The target was a DUF1311 domain-containing protein from Erythrobacteraceae, possibly a single domain of it: MTILTSSLLMIAAAGSPSAACADPTTQADMNRCAGLDYEAADAELNRQWRITNDYMKAADASSRGMRGRTYAAVLLDAQRAWLKYRDTHCVSAGYQARGGSMQPMLVSMCRTRLTQERIEQLKQLTREGG

The starting binder was an antibody Fv: VH: QVQLQQSGPGLVKPSGTLSLTCAVSGASPGYYDILSWVRQSPGRGLEWIGGILQGGYTPYSPSLKSRVTMSVDQPKNQFSLHLTSVTAADTAVYYCARGSMSSGYWGQGTLVTVSS VL: DIQLTQSPSSLSVSVGDRVTITCRASQAIKNDLAWYQQKPGKAPKLLLYAISNLASGVPSRFSGSGSGTDFTLTISSLQPEDFATYYCQHFEIFEFFGGGTKVEIK

In silico complex, binder last:
């Protein structure tokens, strides 16, 4: 994820690889499909980030005069720390198959799981709670 | 100590369903351990049936894929094999296993005989 | 599908012999190659993983080597407890076993 950039899903002109991902038959297929799952999760994270960041900027506009760091500033710090955690931790998760053909799949699966969890956390920050 | 304990009937009628359960005790599976079923008929080698990788991937052997399902019961720390439309060719010792690149733990084996 | 072909299918050998068993993959593989030992009536036991690493409690007379498509298991000096069937395994999300090699007393 790049916090300050939008990512567009580019569909190849020669058709989608989705049929191979419906019934993968090789480790190479599984690696590629796990990578596509991560790309989809990362794109969803970018969309949710914009929603949550805009929510926090609106909260800042409604809280002018409060001392300390802004809602948007603390959110951005958390997101940057989380990104570093995701990318470094998932290298360790991949090392459970270090040197093997499953290693890229394990990295992508880890990144997808953490990204989906982060998406839910960002959604919760925009929900009105008691 | 990781231990795998198998249960299930050892006799199945032709055209019926073979159903086995494997209970895992000791340390919980690693996040990327594979839970597997493997069978061995007399005079034949080991034949992988299928596996479950945490995160939802459930590959099956191409030759058995149309007749196999596997599932996990996480609260009970168990995983199961179901093989439908069995024939005498499915008579074998069935093993459950849990493995990673660096480990392999196997159940005790269950002889399943397909007979009237 | 990756097929594993073991050779020979059986060996008649004596205690003290050097035993070499080969496993050939139908296409190049990485380090995902393991070896199992199985004695009659028992579940297979992991012997070597990632080509050459000994599993816990496995004696140093066992060794593994190879790369690409060709892999070997070597027993430097066969002991009485080593009479067994040996299987190579490709450990990925799709797992495959070789056909086995039976090591018998001469």
């Amino acid at each position: 994820m790049t916090i300050l950039t939008s990512s567009l899903l580019m569909i190849a002109a020669a058709g989608s690889p989705s049929a191979a991902c419906a019934d993968p038959t090789t480790q190479a297929d599984m690696n590629r499909c796990a990578g596509l799952d991560y790309e989809a999760a990362d794109a969803e994270l970018n969309r949710q980030w914009r929603i949550t960041n805009d929510y926090m900027k609106a909260a800042d506009a409604s809280s002018r005069g409060m001392r300390g760091r802004t809602y948007a500033a603390v959110l951005l710090d958390a997101q940057r720390a989380w990104l570093k955690y995701r990318d470094t931790h998932c290298v360790s998760a991949g090392y459970q198959a270090r040197g093997g053909s499953m290693q890229p799949m394990l990295v992508s699966m880890c990144r997808t799981r953490l990204t989906q969890e982060r998406i839910e956390q960002l959604k919760q920050l925009t929900r009105e709670g008691g | 100590q990781v231990q795998l304990q198998q249960s299930g009937p050892g006799l199945v009628k032709p055209s019926g369903t073979l159903s086995l359960t494997c209970a895992v005790s000791g340390a919980s599976p690693g996040y990327y351990d594979i839970l597997s079923w493997v069978r061995q008929s007399p005079g034949r080698g080991l034949e992988w049936i299928g596996g479950i990788l945490q995160g939802g991937y459930t590959p099956y052997s191409p030759s058995l894929k149309s007749r196999v399902t596997m599932s996990v019961d996480q609260p009970k720390n168990q995983f199961s094999l179901h093989l439908t439309s069995v024939t005498a060719a499915d008579t074998a010792v069935y093993y459950c296993a849990r493995g990673s690149m660096s480990s392999g733990y196997w159940g005790q084996g269950t002889l399943v005989t397909v007979s009237s | 599908d990756i097929q594993l072909t073991q050779s020979p299918s059986s060996l008649s050998v004596s205690v003290g012999d050097r035993v070499t068993i080969t496993c050939r993959a139908s296409q190049a593989i990485k380090n995902d190659l393991a070896w199992y030992q199985q004695k009659p009536g028992k579940a297979p036991k992991l012997l070597l993983y990632a080509i050459s690493n000994l599993a816990s409690g496995v004696p140093s007379r066992f060794s593994g080597s190879g790369s690409g498509t060709d892999f070997t298991l070597t027993i430097s000096s066969l002991q009485p407890e080593d009479f067994a069937t040996y299987y190579c395994q490709h450990f990925e999300i799709f797992e495959f076993f070789g056909g086995g090699t039976k090591v018998e007393i001469k």

The site combined helical and loop surfaces. Target helices presented the hydrophobic M30, M102, M105, L106 and M109 alongside polar Q27, D37 and Q96, while loops supplied D23 to T26 and R98 to S101. Numbering is sequential along each chain; antibody residues are marked heavy or light, and unmarked residues belong to the target. All structures and outcomes here came from computation, with no laboratory measurement behind them.

The first mutant was heavy Y31Q + I34L + Y57F. Heavy Y31 had rested against target R113, heavy I34 against M102, and heavy Y57 against M30 and M109 while hydrogen-bonding to D37. It was predicted to bind less tightly than the starting design, which remained the current lead. Heavy Q31 still reached R113, but heavy L34 lost M102, and heavy F57, lacking a hydroxyl, kept the methionines without the D37 bond. Either loss could have mattered.

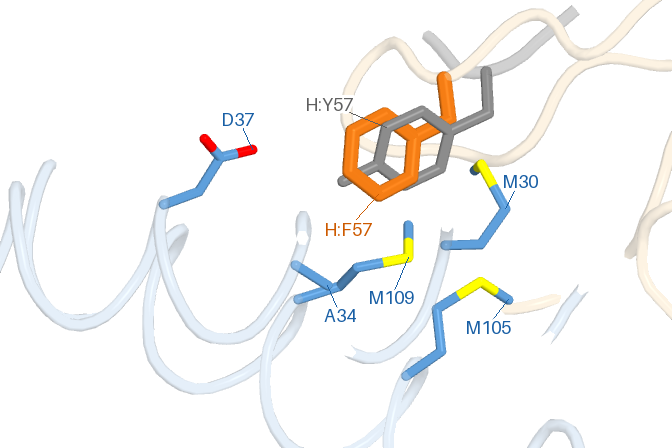
Heavy Y57F near target M30, D37 and M109, with the old side chain gray, the new one orange and target residues blue. Here and below, any dashes link polar atoms that lie close in one sampled model; the discussion ignores those that don't recur across predictions.

Heavy Y31E + light N31D + light I93D altered the R113 contact and two light-chain sites. Light N31 had hydrogen-bonded to the backbone of R98 and G100, and light I93 had lain against Q27, M30 and M105. The substitutions seemed to diminish predicted affinity sharply, and no reliable complex emerged. Aspartate cannot donate hydrogen bonds as asparagine does, and is probably costly to bury among methionines.

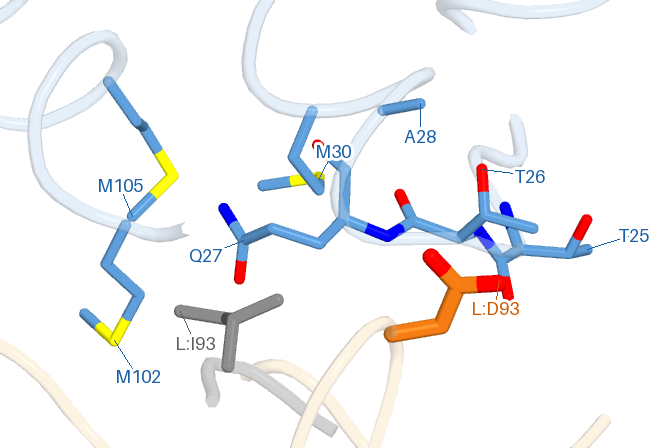
Light I93D overlaid on the earlier design's pose, near target Q27, M30 and M105.

In heavy G55F + heavy M101I + light N31Q, the same loop-binding asparagine changed together with a glycine that grazed M109 and a methionine touching A97. With these in place, the target was predicted to be engaged far worse than by the current lead. The binding geometry was uncertain, though glutamine may have been too long to reproduce the asparagine's bonds.

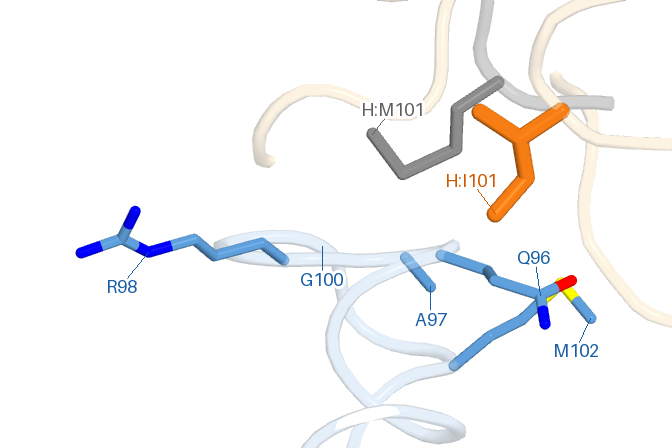
Heavy M101I beside target Q96, A97 and R98.

Heavy Y31W + heavy M101L + light F94E replaced the residues touching R113, A97 and the T25–T26 loop, respectively. Under these substitutions, predicted affinity moved steeply downward. Without a dependable model the cause stayed open, although glutamate would poorly imitate the flat, nonpolar face of light F94.

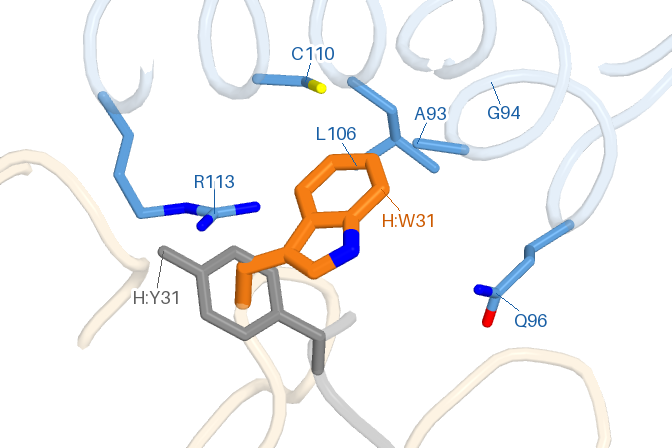
Heavy Y31W near target A93, Q96 and R113.

Heavy Y57L + light N31F + light F94N changed the partners of D37, the R98–G100 backbone and T25–T26. With these installed, the antibody was predicted to be a far inferior binder, and it found no settled position on the target. Neither leucine nor phenylalanine has a hydrogen-bonding side chain, so polar anchors on both chains were presumably lost.

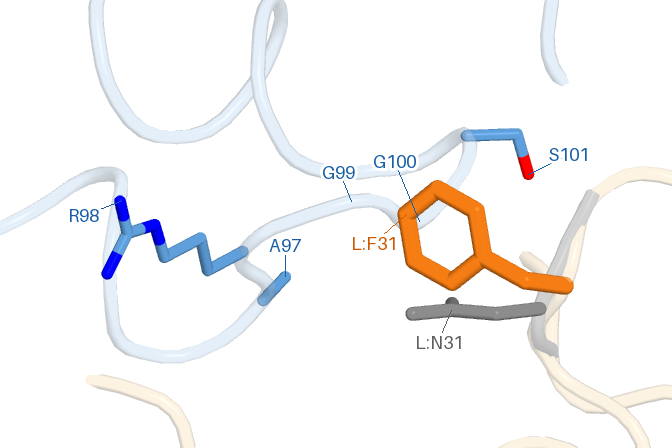
Light N31F superimposed on the earlier design's pose, beside target R98, G99 and G100.

Heavy Y31K + light F94W exchanged the aromatic rings lying against R113 and T25–T26. This mutant was predicted to bind much less tightly than the current lead and gave no trustworthy complex. Lysine may have been repelled by R113, but its effect could not be separated from the tryptophan's.

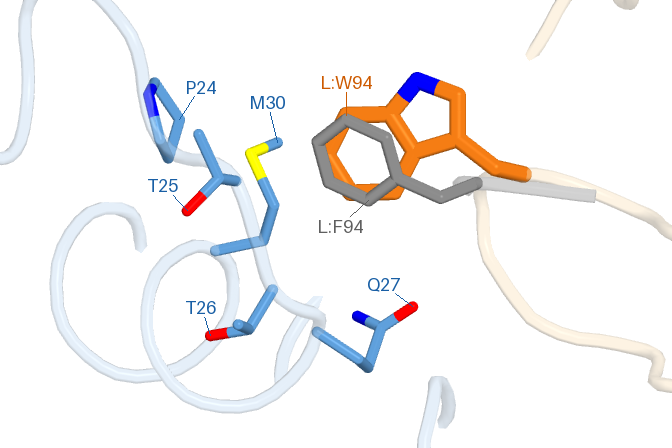
Light F94W near target T25, T26 and Q27.

Heavy Y57P + light I93Y + light F94W changed two residues covering M30 and the ring against T25–T26. The combination seemed to diminish predicted affinity. Heavy P57 made no stable contact, light Y93 kept M30 and M105 but lost Q27, including a backbone hydrogen bond, and light W94 touched T25 and M30. Heavy P59 also reached M30, but the added packing apparently could not replace the bonds to D37 and Q27.

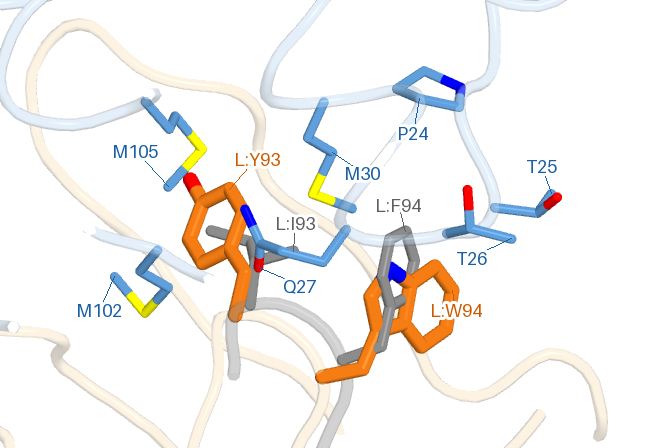
Light I93Y + F94W around target T25, Q27, M30 and M105.

In heavy Y31E + light E92H + light I93F, the R113 contact changed along with both residues lying against Q27; light E92 had also hydrogen-bonded to S101. The target was predicted to be engaged worse than by the current lead. Heavy E31 formed a salt bridge with R113, and light F93 kept the backbone bond to Q27 and the methionine contacts. However, light H92 only brushed its neighbours and heavy L53 lost M109, losses that may have outweighed the new ion pair.

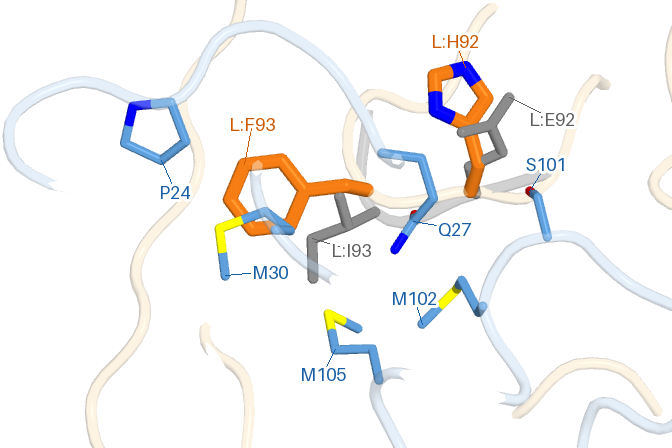
Light I93F + E92H near target Q27, M30, S101 and M105.

Heavy Y32R + light N31G + light I93V replaced a tyrosine nestled among A93, Q96, L106 and M109, the loop-binding asparagine, and the isoleucine over M30 and M105. Computed affinity moved far downward, with no credible docking arrangement. Arginine brought charge to a largely nonpolar patch and glycine removed the asparagine's amide; either might have been responsible.

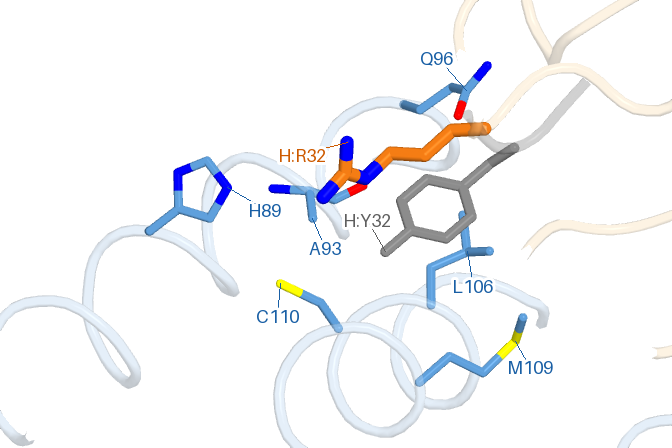
Heavy Y32R among target A93, Q96, L106 and M109.

Heavy Q54W + light N31D altered a glutamine at the fringe of M109 and, again, the asparagine bonded to R98 and G100. With the pair installed, the model indicated a far inferior binder whose placement was unresolved. Tryptophan may have crowded the interface, but the recurring pattern suggested a need for the short amide of light N31.

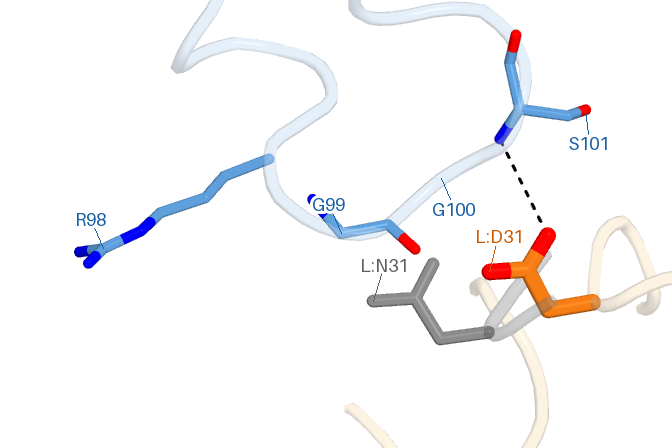
Light N31D beside target R98, G99, G100 and S101.

Heavy Y32R + G55P changed the tyrosine against L106 and M109 and the glycine at the edge of M109. The mutant was predicted to bind far less tightly than the current lead, still the starting design. No convincing complex formed. Arginine probably suited the hydrophobic patch poorly, and proline may have distorted CDR-H2.

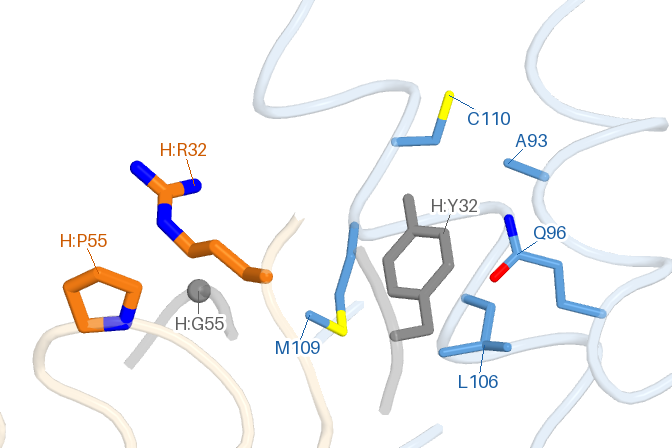
Heavy Y32R + G55P laid onto the earlier design's pose, near target Q96, L106 and M109.

Light E92T + I93L changed adjacent CDR-L3 residues that touched Q27, the first also bonding to S101 and the second covering M30 and M105. The pair seemed to enhance predicted affinity, and this mutant became the current lead. Light T92 gave up the S101 bond but packed against Q27 and M102, while light L93 retained M30 and the backbone bond to Q27. Heavy Y31 gained M109 and heavy Y57 gained A34. A small, uncharged threonine may have let the antibody sit more snugly, although neither substitution was tested alone.

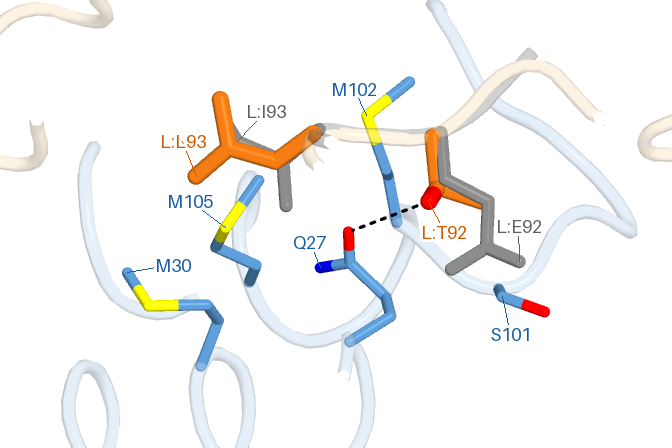
Light I93L + E92T near target Q27, M30, S101 and M102.

On that background, heavy Y31N + heavy Y32F + light L93D replaced the tyrosines flanking M109 and the leucine against M30. The target was predicted to be engaged far worse than by the current lead, in no well-defined orientation. As before, aspartate beside M30 was a plausible liability, though the heavy-chain changes could have contributed.

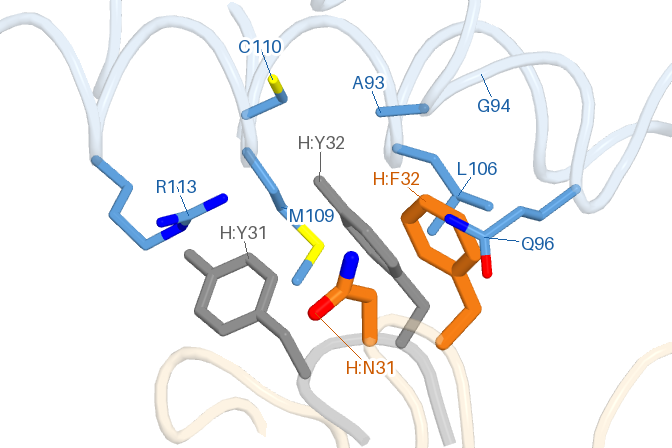
Heavy Y32F + Y31N overlaid on the earlier design's pose, near target Q96, L106, M109 and R113.

Heavy L53E + light F94L changed a leucine against M105 and M109 and a ring that now spanned T25, T26, Q27 and M30. Predicted affinity dropped steeply, and the complex could not be modelled reliably. Glutamate probably fitted badly between methionines, and leucine offered less surface than phenylalanine.

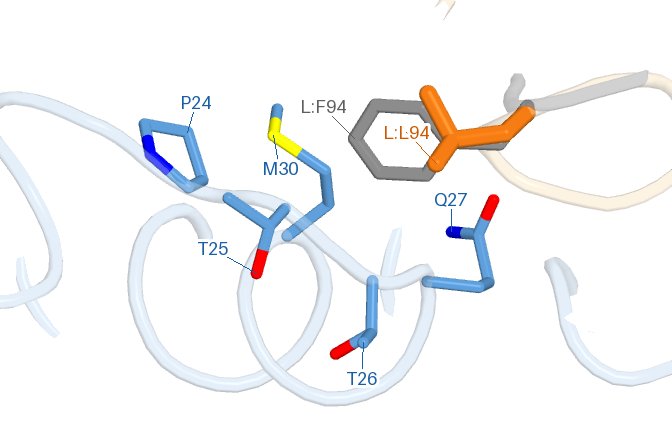
Light F94L placed on the earlier design's pose, near target T25, T26, Q27 and M30.

Heavy I34V + G56K + M101Q replaced the isoleucine against M102, a glycine with no lasting contact and the methionine against A97. With these installed, the antibody was predicted to be a superior binder, and it became the current lead. Heavy V34 only skimmed M102, but heavy K56 formed a salt bridge with D37, and heavy Q101 kept A97 while hydrogen-bonding to the R98 backbone. Heavy Y57 and P59 gained methionine contacts, whereas light K30 and F91 lost touch with G100 and M102, respectively. The new polar interactions plausibly tipped the balance.

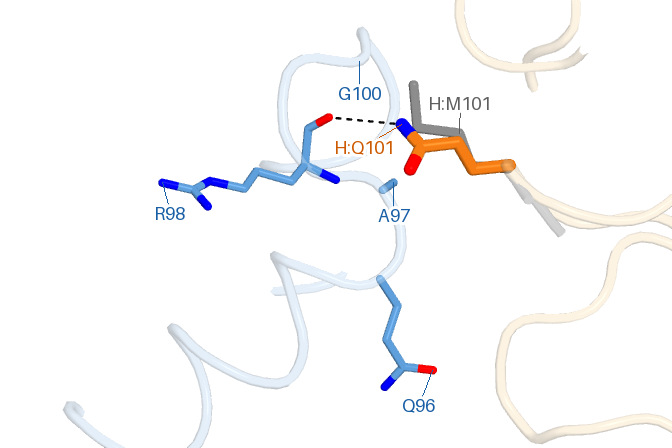
Heavy M101Q beside target Q96, A97 and R98.

Heavy Y32L + Q54D + P59A changed the tyrosine among A93, Q96, L106 and M109, a glutamine now against M109 and a proline against M30. This mutant was predicted to bind more tightly than the current lead and replaced it. Heavy L32 packed against M102 and L106, and its backbone hydrogen-bonded to Q96. Heavy D54 kept M109, while heavy A59 scarcely reached M30 and light L93 lost M105. The smaller leucine may have let CDR-H1 settle closer, but the contacts did not establish which substitution helped.

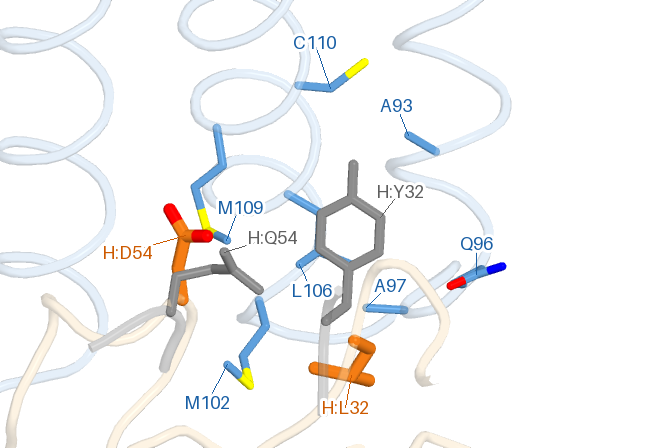
Heavy Y32L + Q54D near target Q96, M102, L106 and M109.

That mutant was the best overall, predicted to bind far better than the starting design through a confidently modelled interface. It carried heavy Y32L + I34V + Q54D + G56K + P59A + M101Q and light E92T + I93L. Heavy Y31 now touched A93 and Q96 and hydrogen-bonded to H89, while the heavy K56 salt bridge was no longer among the steady contacts.

Its sequence was: VH: QVQLQQSGPGLVKPSGTLSLTCAVSGASPGYLDVLSWVRQSPGRGLEWIGGILDGKYTAYSPSLKSRVTMSVDQPKNQFSLHLTSVTAADTAVYYCARGSQSSGYWGQGTLVTVSS VL: DIQLTQSPSSLSVSVGDRVTITCRASQAIKNDLAWYQQKPGKAPKLLLYAISNLASGVPSRFSGSGSGTDFTLTISSLQPEDFATYYCQHFTLFEFFGGGTKVEIK

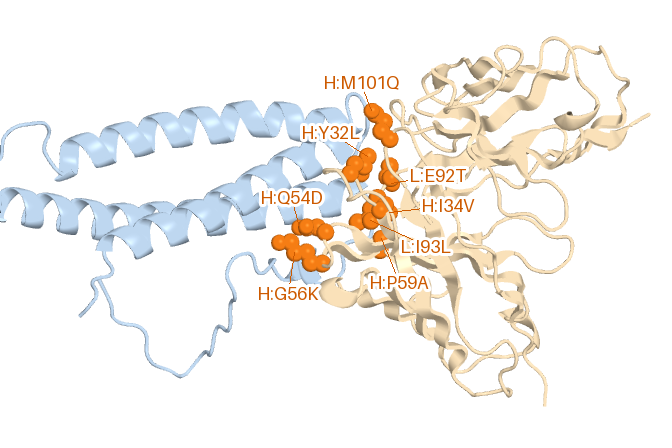
The whole final complex, with the target pale blue, the binder pale orange and side chains differing from the start as orange spheres.

Bearing in mind that substitutions always came in groups, the predictions favored nonpolar cover for the target's methionines and L106: leucine at heavy 32, heavy 53 and light 93, valine at heavy 34, and phenylalanine at light 94, with a small threonine at light 92. Around this core they favored well-placed polar groups: heavy Y57 for D37, heavy Y31 for H89, heavy K65 for D23, and light N31, light D32 and heavy Q101 for the R98–S101 loop. They argued against charge at heavy 32, heavy 53 or light 93, and against replacing light N31, light F94, heavy Y31 or heavy Y57, since every mutant that did so was predicted to bind more weakly.